# Shaping a minibinder against an archaeal cofactor biosynthesis protein

The starting design is a 70-residue minibinder whose three helices rest against a surface made mostly of loops. Its target is an archaeal dinitrogenase iron-molybdenum cofactor biosynthesis domain-containing protein.

Target: MVHVERIEFGEIVIEGRRYAHDVTIHPDGRVTPRSGGHHIRREEVEVVLREGAEVVVVGCGIYGVAKMREEDVEALRSKGAEIHLLKSPDAVEVLKKLSGKRRVGAIIHVTC

Starting design: DRQEEADKFALEYFTEEDLDEFERAFFQMKRDAKNNGIDYTPPEFREKQDYMFYNLILQKLKQKKRRKKK

This is the structural model for those sequences.
Amino acid sequence: MVHVERIEFGEIVIEGRRYAHDVTIHPDGRVTPRSGGHHIRREEVEVVLREGAEVVVVGCGIYGVAKMREEDVEALRSKGAEIHLLKSPDAVEVLKKLSGKRRVGAIIHVTC
Amino acid sequence: DRQEEADKFALEYFTEEDLDEFERAFFQMKRDAKNNGIDYTPPEFREKQDYMFYNLILQKLKQKKRRKKK
Repeated sequence: MVHVERIEFGEIVIEGRRYAHDVTIHPDGRVTPRSGGHHIRREEVEVVLREGAEVVVVGCGIYGVAKMREEDVEALRSKGAEIHLLKSPDAVEVLKKLSGKRRVGAIIHVTC
Repeated sequence: DRQEEADKFALEYFTEEDLDEFERAFFQMKRDAKNNGIDYTPPEFREKQDYMFYNLILQKLKQKKRRKKK
């Protein structure tokens, strides 16, 4: 169960490690880099869903500039996916609340 | 949230170049502060970060007027 400690502009701290880039947090606790910047693709969410995520938390950046297309969100939700799209600081707070209670995957943009 | 709605409005006017310039400018400000011996706390950097970002929003709102007065 991975623990997200904090996020600052350009950096997220997870289990005492600093990541100065966007990350995918897998349901099994692995943290991997993501590319794609301000566009969060449906496929990124599908990866963590296939890995068994019950909930996917999408951190849309400190100011919420990163987006997922509305059509992609609707398509995933119509198949039963539970997806939260939030500014990344709020996403981190949601991840803290869900930790230990649900299987969670996350896709976090760490700048704007 | 009224702030959230204002943020969404401004997001429709940002290009990737605008965002890259902001990120570079913010990190340059951090380097300049360090080079000048200024050790801002995380809240102080947040305040400067927000100020810089809101100036970008203001700039884009002015550009919403057709044929800006240049």

On binder helix 1, D7 forms a salt bridge with target K87, and L11 lies against target V65 and K67. Helix 2 runs across target H38, C112, T111 and F9, while helix 3 gathers around target Y63.

All structures and outcomes here come from a structural model, so they are plausible predictions that no experiment has checked. Edits always refer to the binder and are applied to the running best.

## Step 1: E16D/F53M

E16 on helix 2 hydrogen-bonds to target H38, and F53 on helix 3 rests on target Y63 and C112. The pair underperforms the start in silico, with no reliable placement on the target. Shorter reach or the missing ring could be responsible.

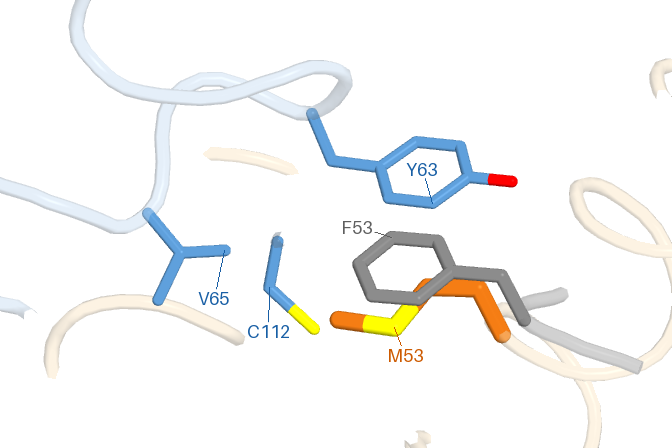
F53M beside target Y63, V65 and C112, with the old side chain gray, the new one orange and target residues blue. The close-ups each come from a single predicted structure, whose polar contacts are dashed; a bond that most other predictions lack is treated as absent in the text.

## Step 2: E23D/F27L/Q49M

All three original residues touch target F9. E23 also meets target T111, and Q49 hydrogen-bonds to target Y63. Predicted binding is essentially unchanged, so the start stays.

D23 hydrogen-bonds to target H38, T111 and the C112 backbone, while M49 trades its hydrogen bond for contact with target I62. The new bonds may only repay the cost of stripping water from aspartate.

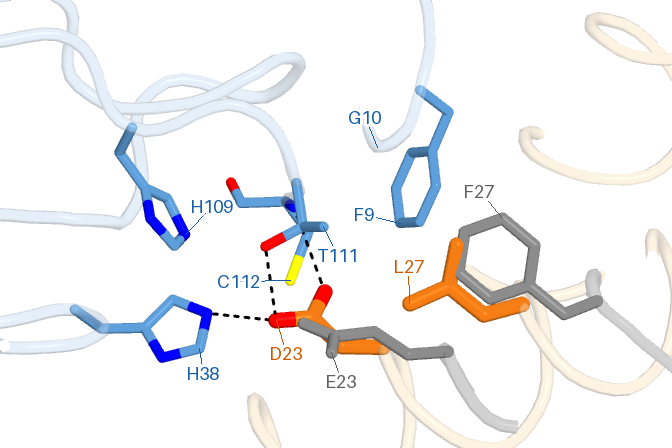
E23D and F27L near target F9, H38, T111 and C112.

## Step 3: E5A/D7E/Q49R

E5 has no steady target contact, D7 pairs with target K87, and Q49 lies against target F9 and Y63. This variant outperforms the start in silico and becomes the running best.

E7 keeps the salt bridge and also reaches target Y63, while R49 preserves glutamine's contacts. Glutamate's extra carbon may help, as may helix-friendly alanine, though neither is tested alone.

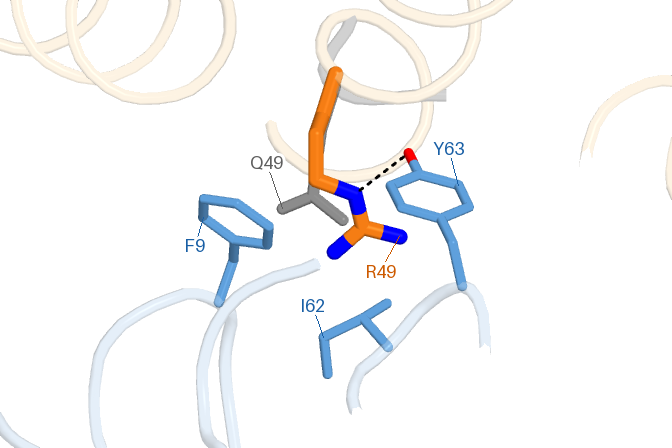
Q49R beside target F9, I62 and Y63.

## Step 4: A6G/E23D/K65L

Binder A6 and K65 lack steady target contacts, while E23 meets target F9 and T111. The edits are predicted to weaken binding.

D23 hydrogen-bonds to target T111, but both it and binder F27 lose target F9. Flexible glycine may also loosen helix 1.

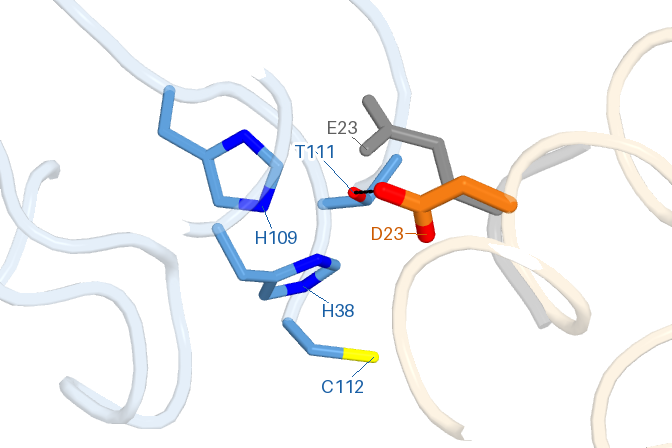
E23D near target H38, T111 and C112, with the old binder laid onto the new pose.

## Step 5: E23D/F53L/N55D

E23 touches target F9 and T111, F53 leans on target Y63, and N55 has no lasting partner on the target. In silico, the combination underperforms.

The binder shifts. D23 again bonds to target T111 while leaving F9, and L53 makes no steady contact, suggesting that polar gains do not cover the lost packing.

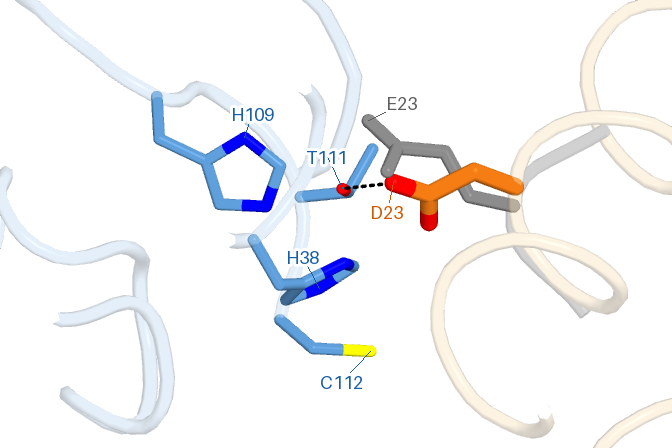
E23D beside target H38, T111 and C112, with the old binder overlaid on the new pose.

## Step 6: Q3L/L19M/F22I

Q3 grazes target Y63. On helix 2, L19 sits among target H38, V65 and C112, and F22 spans target F9, Y63 and C112. The model predicts weaker binding.

M19 keeps leucine's partners, but L3 loses contact and I22 retains only target C112. Isoleucine is probably too small to bridge the target's aromatic rings.

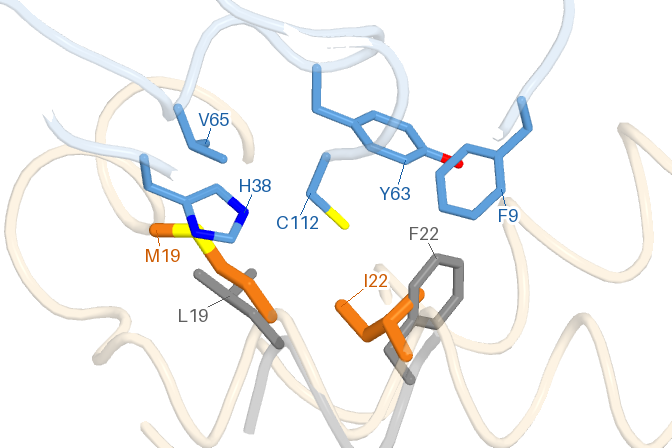
L19M and F22I among target F9, H38, Y63, V65 and C112.

## Step 7: L19Y/F22L

Binder L19 and F22 both touch target C112, with the first also covering target H38 and V65, and the second target F9 and Y63. Moving the ring between these positions underperforms in silico and leaves the pose uncertain. Where the bulk sits seems to matter.

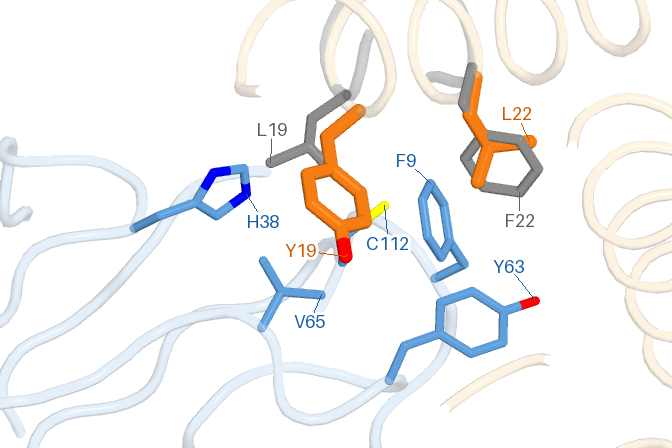
L19Y and F22L with target F9, H38, Y63, V65 and C112.

## Step 8: F27L/L56F/I57A

F27 rests on target F9, while L56 and I57 on helix 3 have no steady target contact. The trio is predicted to strengthen binding and is carried forward.

L27 only brushes target F9, F56 and A57 remain off the interface, and binder F22 loses target Y63. These contacts do not explain the gain.

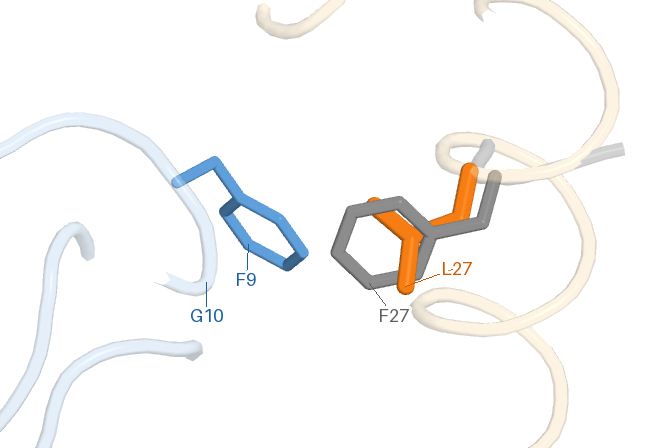
F27L beside target F9 and G10.

## Step 9: E23R/R49L

E23 lies against target F9 and T111. R49 touches target F9 and Y63, hydrogen-bonding to the latter. The variant outperforms the running best in silico and replaces it.

R23 keeps glutamate's partners, and L49 retains the packing and a backbone hydrogen bond to target Y63. Elsewhere, L11 gains target K67, F53 regains target C112, and E16 bonds to the target H38 backbone. Leucine may suit its aromatic neighbors better than a charged group does, but the edits share the credit.

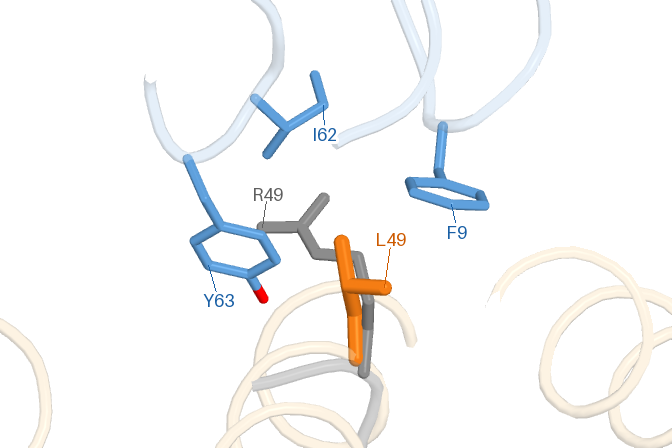
R49L with target F9, I62 and Y63.

## Step 10: R23D/K34R/N35A

Of these helix 2 residues, only R23 steadily touches the target, at F9 and T111. Binding is predicted to weaken.

D23 makes the hydrogen bonds seen in step 2, but binder L19 loses target C112. R34 also comes close to target R18, where like charges probably repel.

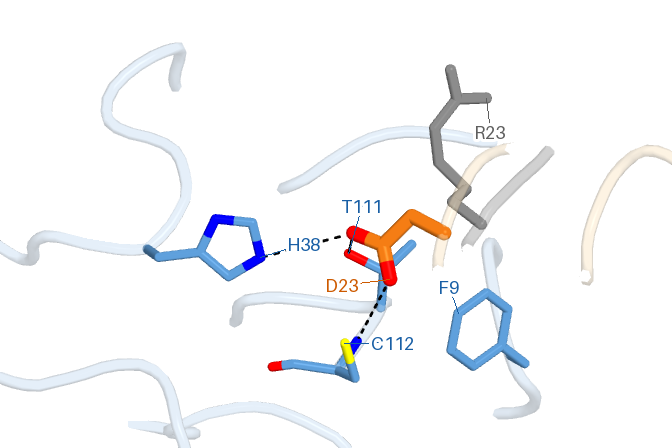
R23D among target F9, H38, T111 and C112.

## Step 11: L27M/K30L/R46E

These residues make only glancing contacts: L27 with target F9, K30 with target E8 and F9, and R46 with target I62 and Y63. The result underperforms in silico.

M27 settles against target F9, but L30 and E46 disengage. Removing positive charge near acidic target E8 may be the cost.

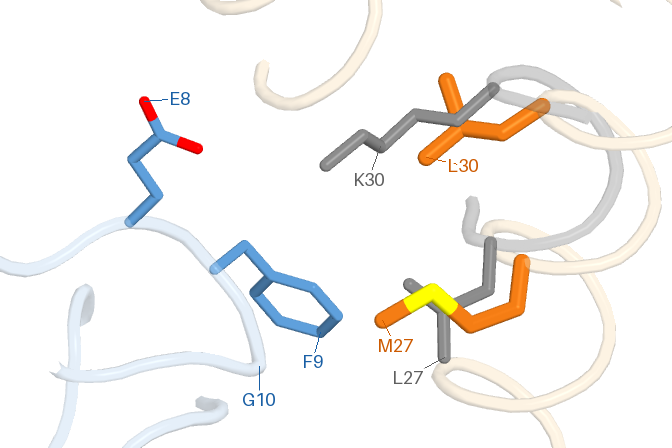
L27M and K30L near target E8, F9 and G10.

## Step 12: E16K/R23N/F53I

E16 hydrogen-bonds to target H38, R23 meets target F9 and T111, and F53 covers target Y63 and C112. Predicted binding weakens sharply, and no dependable pose emerges. Lysine cannot accept hydrogen bonds as glutamate does, which may compound the loss of bulk at the other positions.

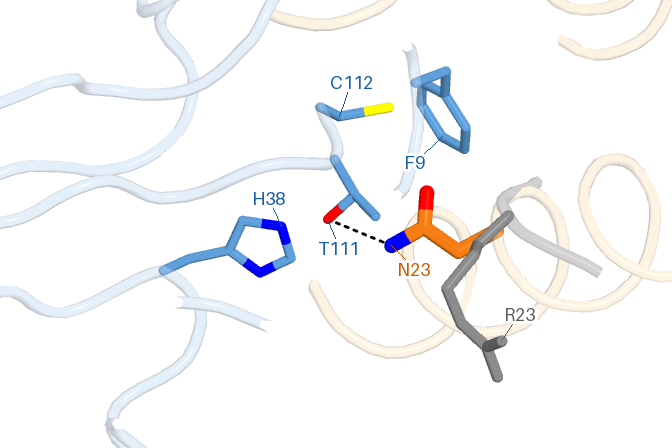
R23N with target F9, H38, T111 and C112.

## Step 13: A10V/F26L/F53M

A10 on helix 1 touches target V65, F26 rests on target F9, and F53 meets target Y63 and C112. This set underperforms by a wide margin in silico.

The binder shifts, and E16 loses its hydrogen bonds to target H38. V10 loses contact, L26 only skims target F9, and M53 lies on target F9 and Y63. The two binder rings may have been holding the helices in position.

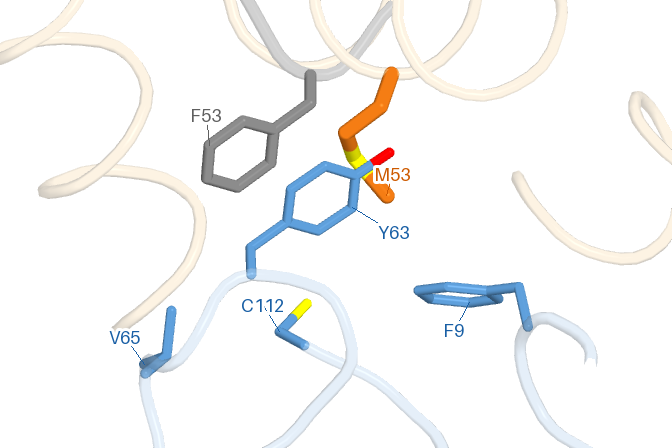
F53M among target F9, Y63, V65 and C112.

## Step 14: Q3Y/R46Y/F53T

Q3 and R46 lightly touch target Y63, against which F53 packs. The edits are predicted to weaken binding greatly, leaving no trustworthy placement. Tyrosines at the rim apparently cannot make up for small, polar threonine in a hydrophobic spot.

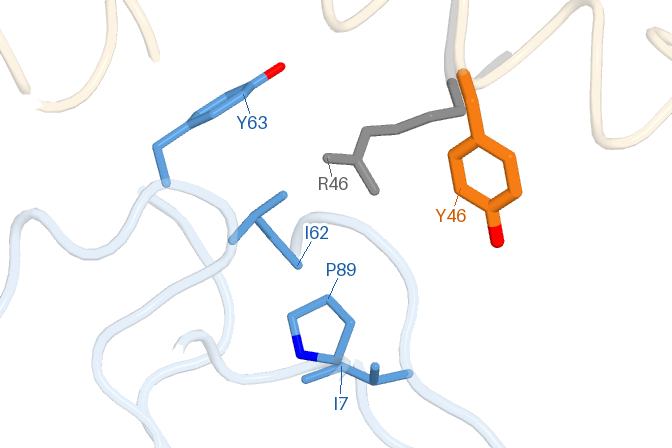
R46Y near target I7, I62, Y63 and P89, with the variant laid onto the earlier design's pose.

## Step 15: Q3M/E7D/F26L

Q3 grazes target Y63, E7 links target Y63 and K87, and F26 covers target F9. In silico the variant underperforms heavily, and its pose is unresolved. Shortening E7 and removing the F26 ring could loosen the hold on both target aromatics at once.

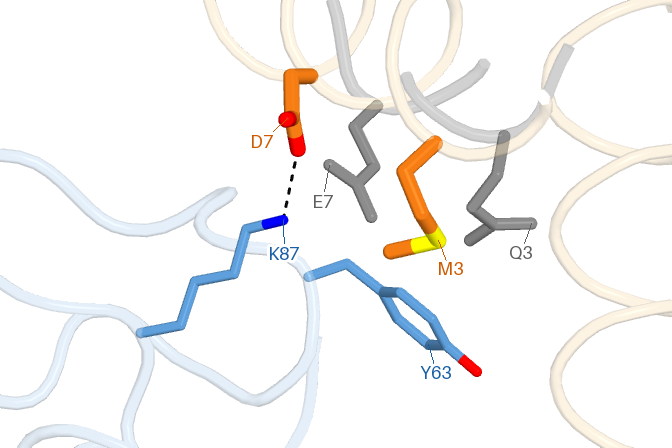
E7D and Q3M beside target Y63 and K87.

## Step 16: E16M/L19Y/D50E

E16 and D50 hydrogen-bond to target H38 and Y63 respectively, while L19 nestles among target H38, V65 and C112. Modelled binding weakens.

In a shifted pose, M16 touches target H38 and V65 without hydrogen bonding, Y19 loses target H38, and E50 has no steady contact. Keeping the charge at binder position 50 seems insufficient when the reach changes.

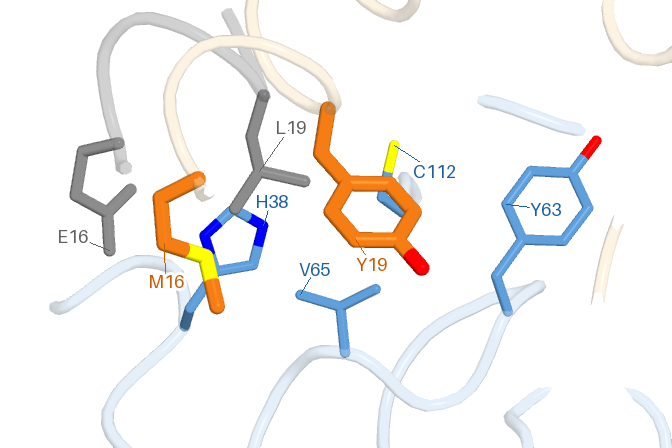
L19Y and E16M with target H38, Y63, V65 and C112.

## Step 17: E7V/F22I/L49Q

E7 pairs with target K87, F22 touches target F9 and C112, and L49 meets target F9 and Y63. Much weaker binding is predicted, with no clear pose. Losing a salt bridge along with hydrophobic surface probably undermines the grip of all three helices.

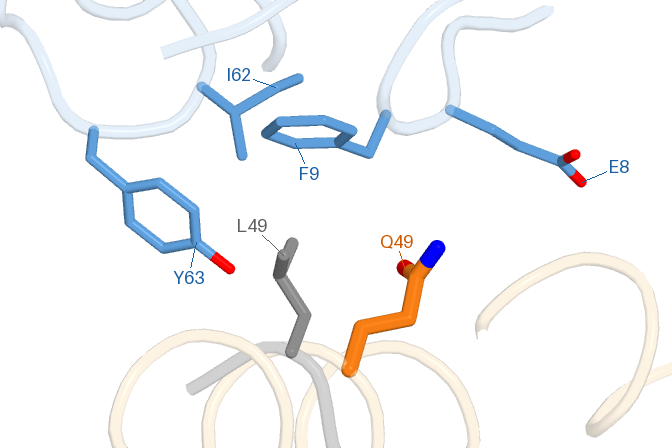
L49Q near target E8, F9, I62 and Y63.

## Step 18: E7K/L19R/L27A

E7 forms the salt bridge to target K87, L19 contacts target H38, V65 and C112, and L27 brushes target F9. The design severely underperforms in silico and cannot be placed reliably. Binder K7 would likely repel target K87, while R19 would bring charge into a largely nonpolar patch.

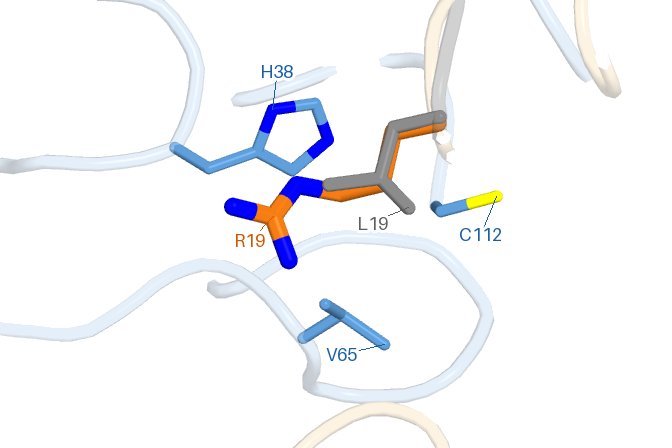
L19R among target H38, V65 and C112, with the variant laid onto the earlier design's pose.

## Step 19: A10V/R23Q/F53V

A10 meets target V65, R23 lies along target F9 and T111, and F53 spans target Y63 and C112. Together, the edits are predicted to weaken binding.

V10 moves to target Y63 and Q23 adds a hydrogen bond to target T111, but binder V53 and F22 lose target C112. Lost packing again appears to outweigh a polar gain.

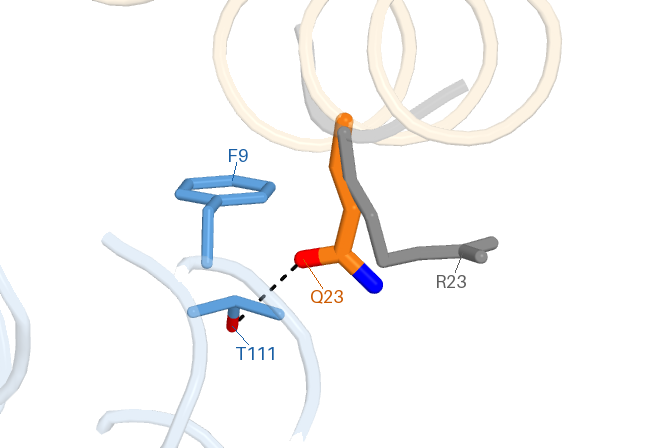
R23Q beside target F9 and T111.

## The resulting design

The overall best is the step 9 design, which accumulates E5A/D7E/E23R/F27L/Q49L/L56F/I57A from steps 3, 8 and 9. It far outperforms the start in silico, and its interface is confidently predicted.

Final design: DRQEAAEKFALEYFTEEDLDEFRRAFLQMKRDAKNNGIDYTPPEFREKLDYMFYNFALQKLKQKKRRKKK

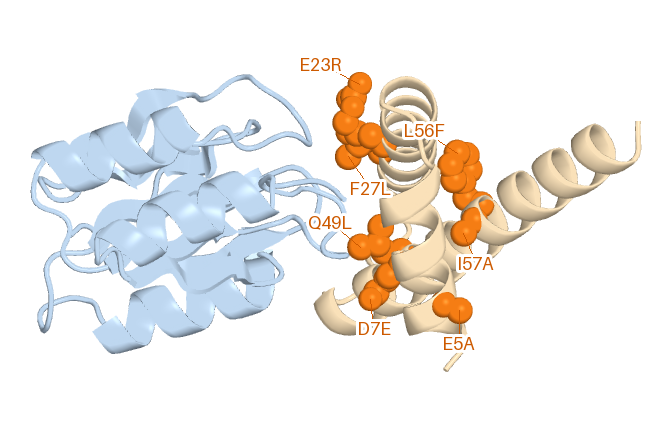
The final complex, with the target pale blue, the binder pale orange and side chains that differ from the start as orange spheres.

## What this target wants

The predictions favor hydrophobic cover over target F9, Y63, V65 and C112, supplied by phenylalanine at binder positions 22, 26 and 53, leucine at 11, 19 and 49, and a small alanine at 10. Around this patch they favor acidic side chains of suitable length: E7 for target K87, E16 for target H38 and D50 for target Y63. At binder position 23, the best design lays a long arginine along target F9 and T111, and variants with extra hydrogen bonds there show no predicted gain.

Because edits come in groups, each preference is an inference. The predictions disfavor shrinking the three binder phenylalanines, putting a ring or a charge at position 19, removing or reversing the acidic anchors, and placing positive charge beside target K87 or R18.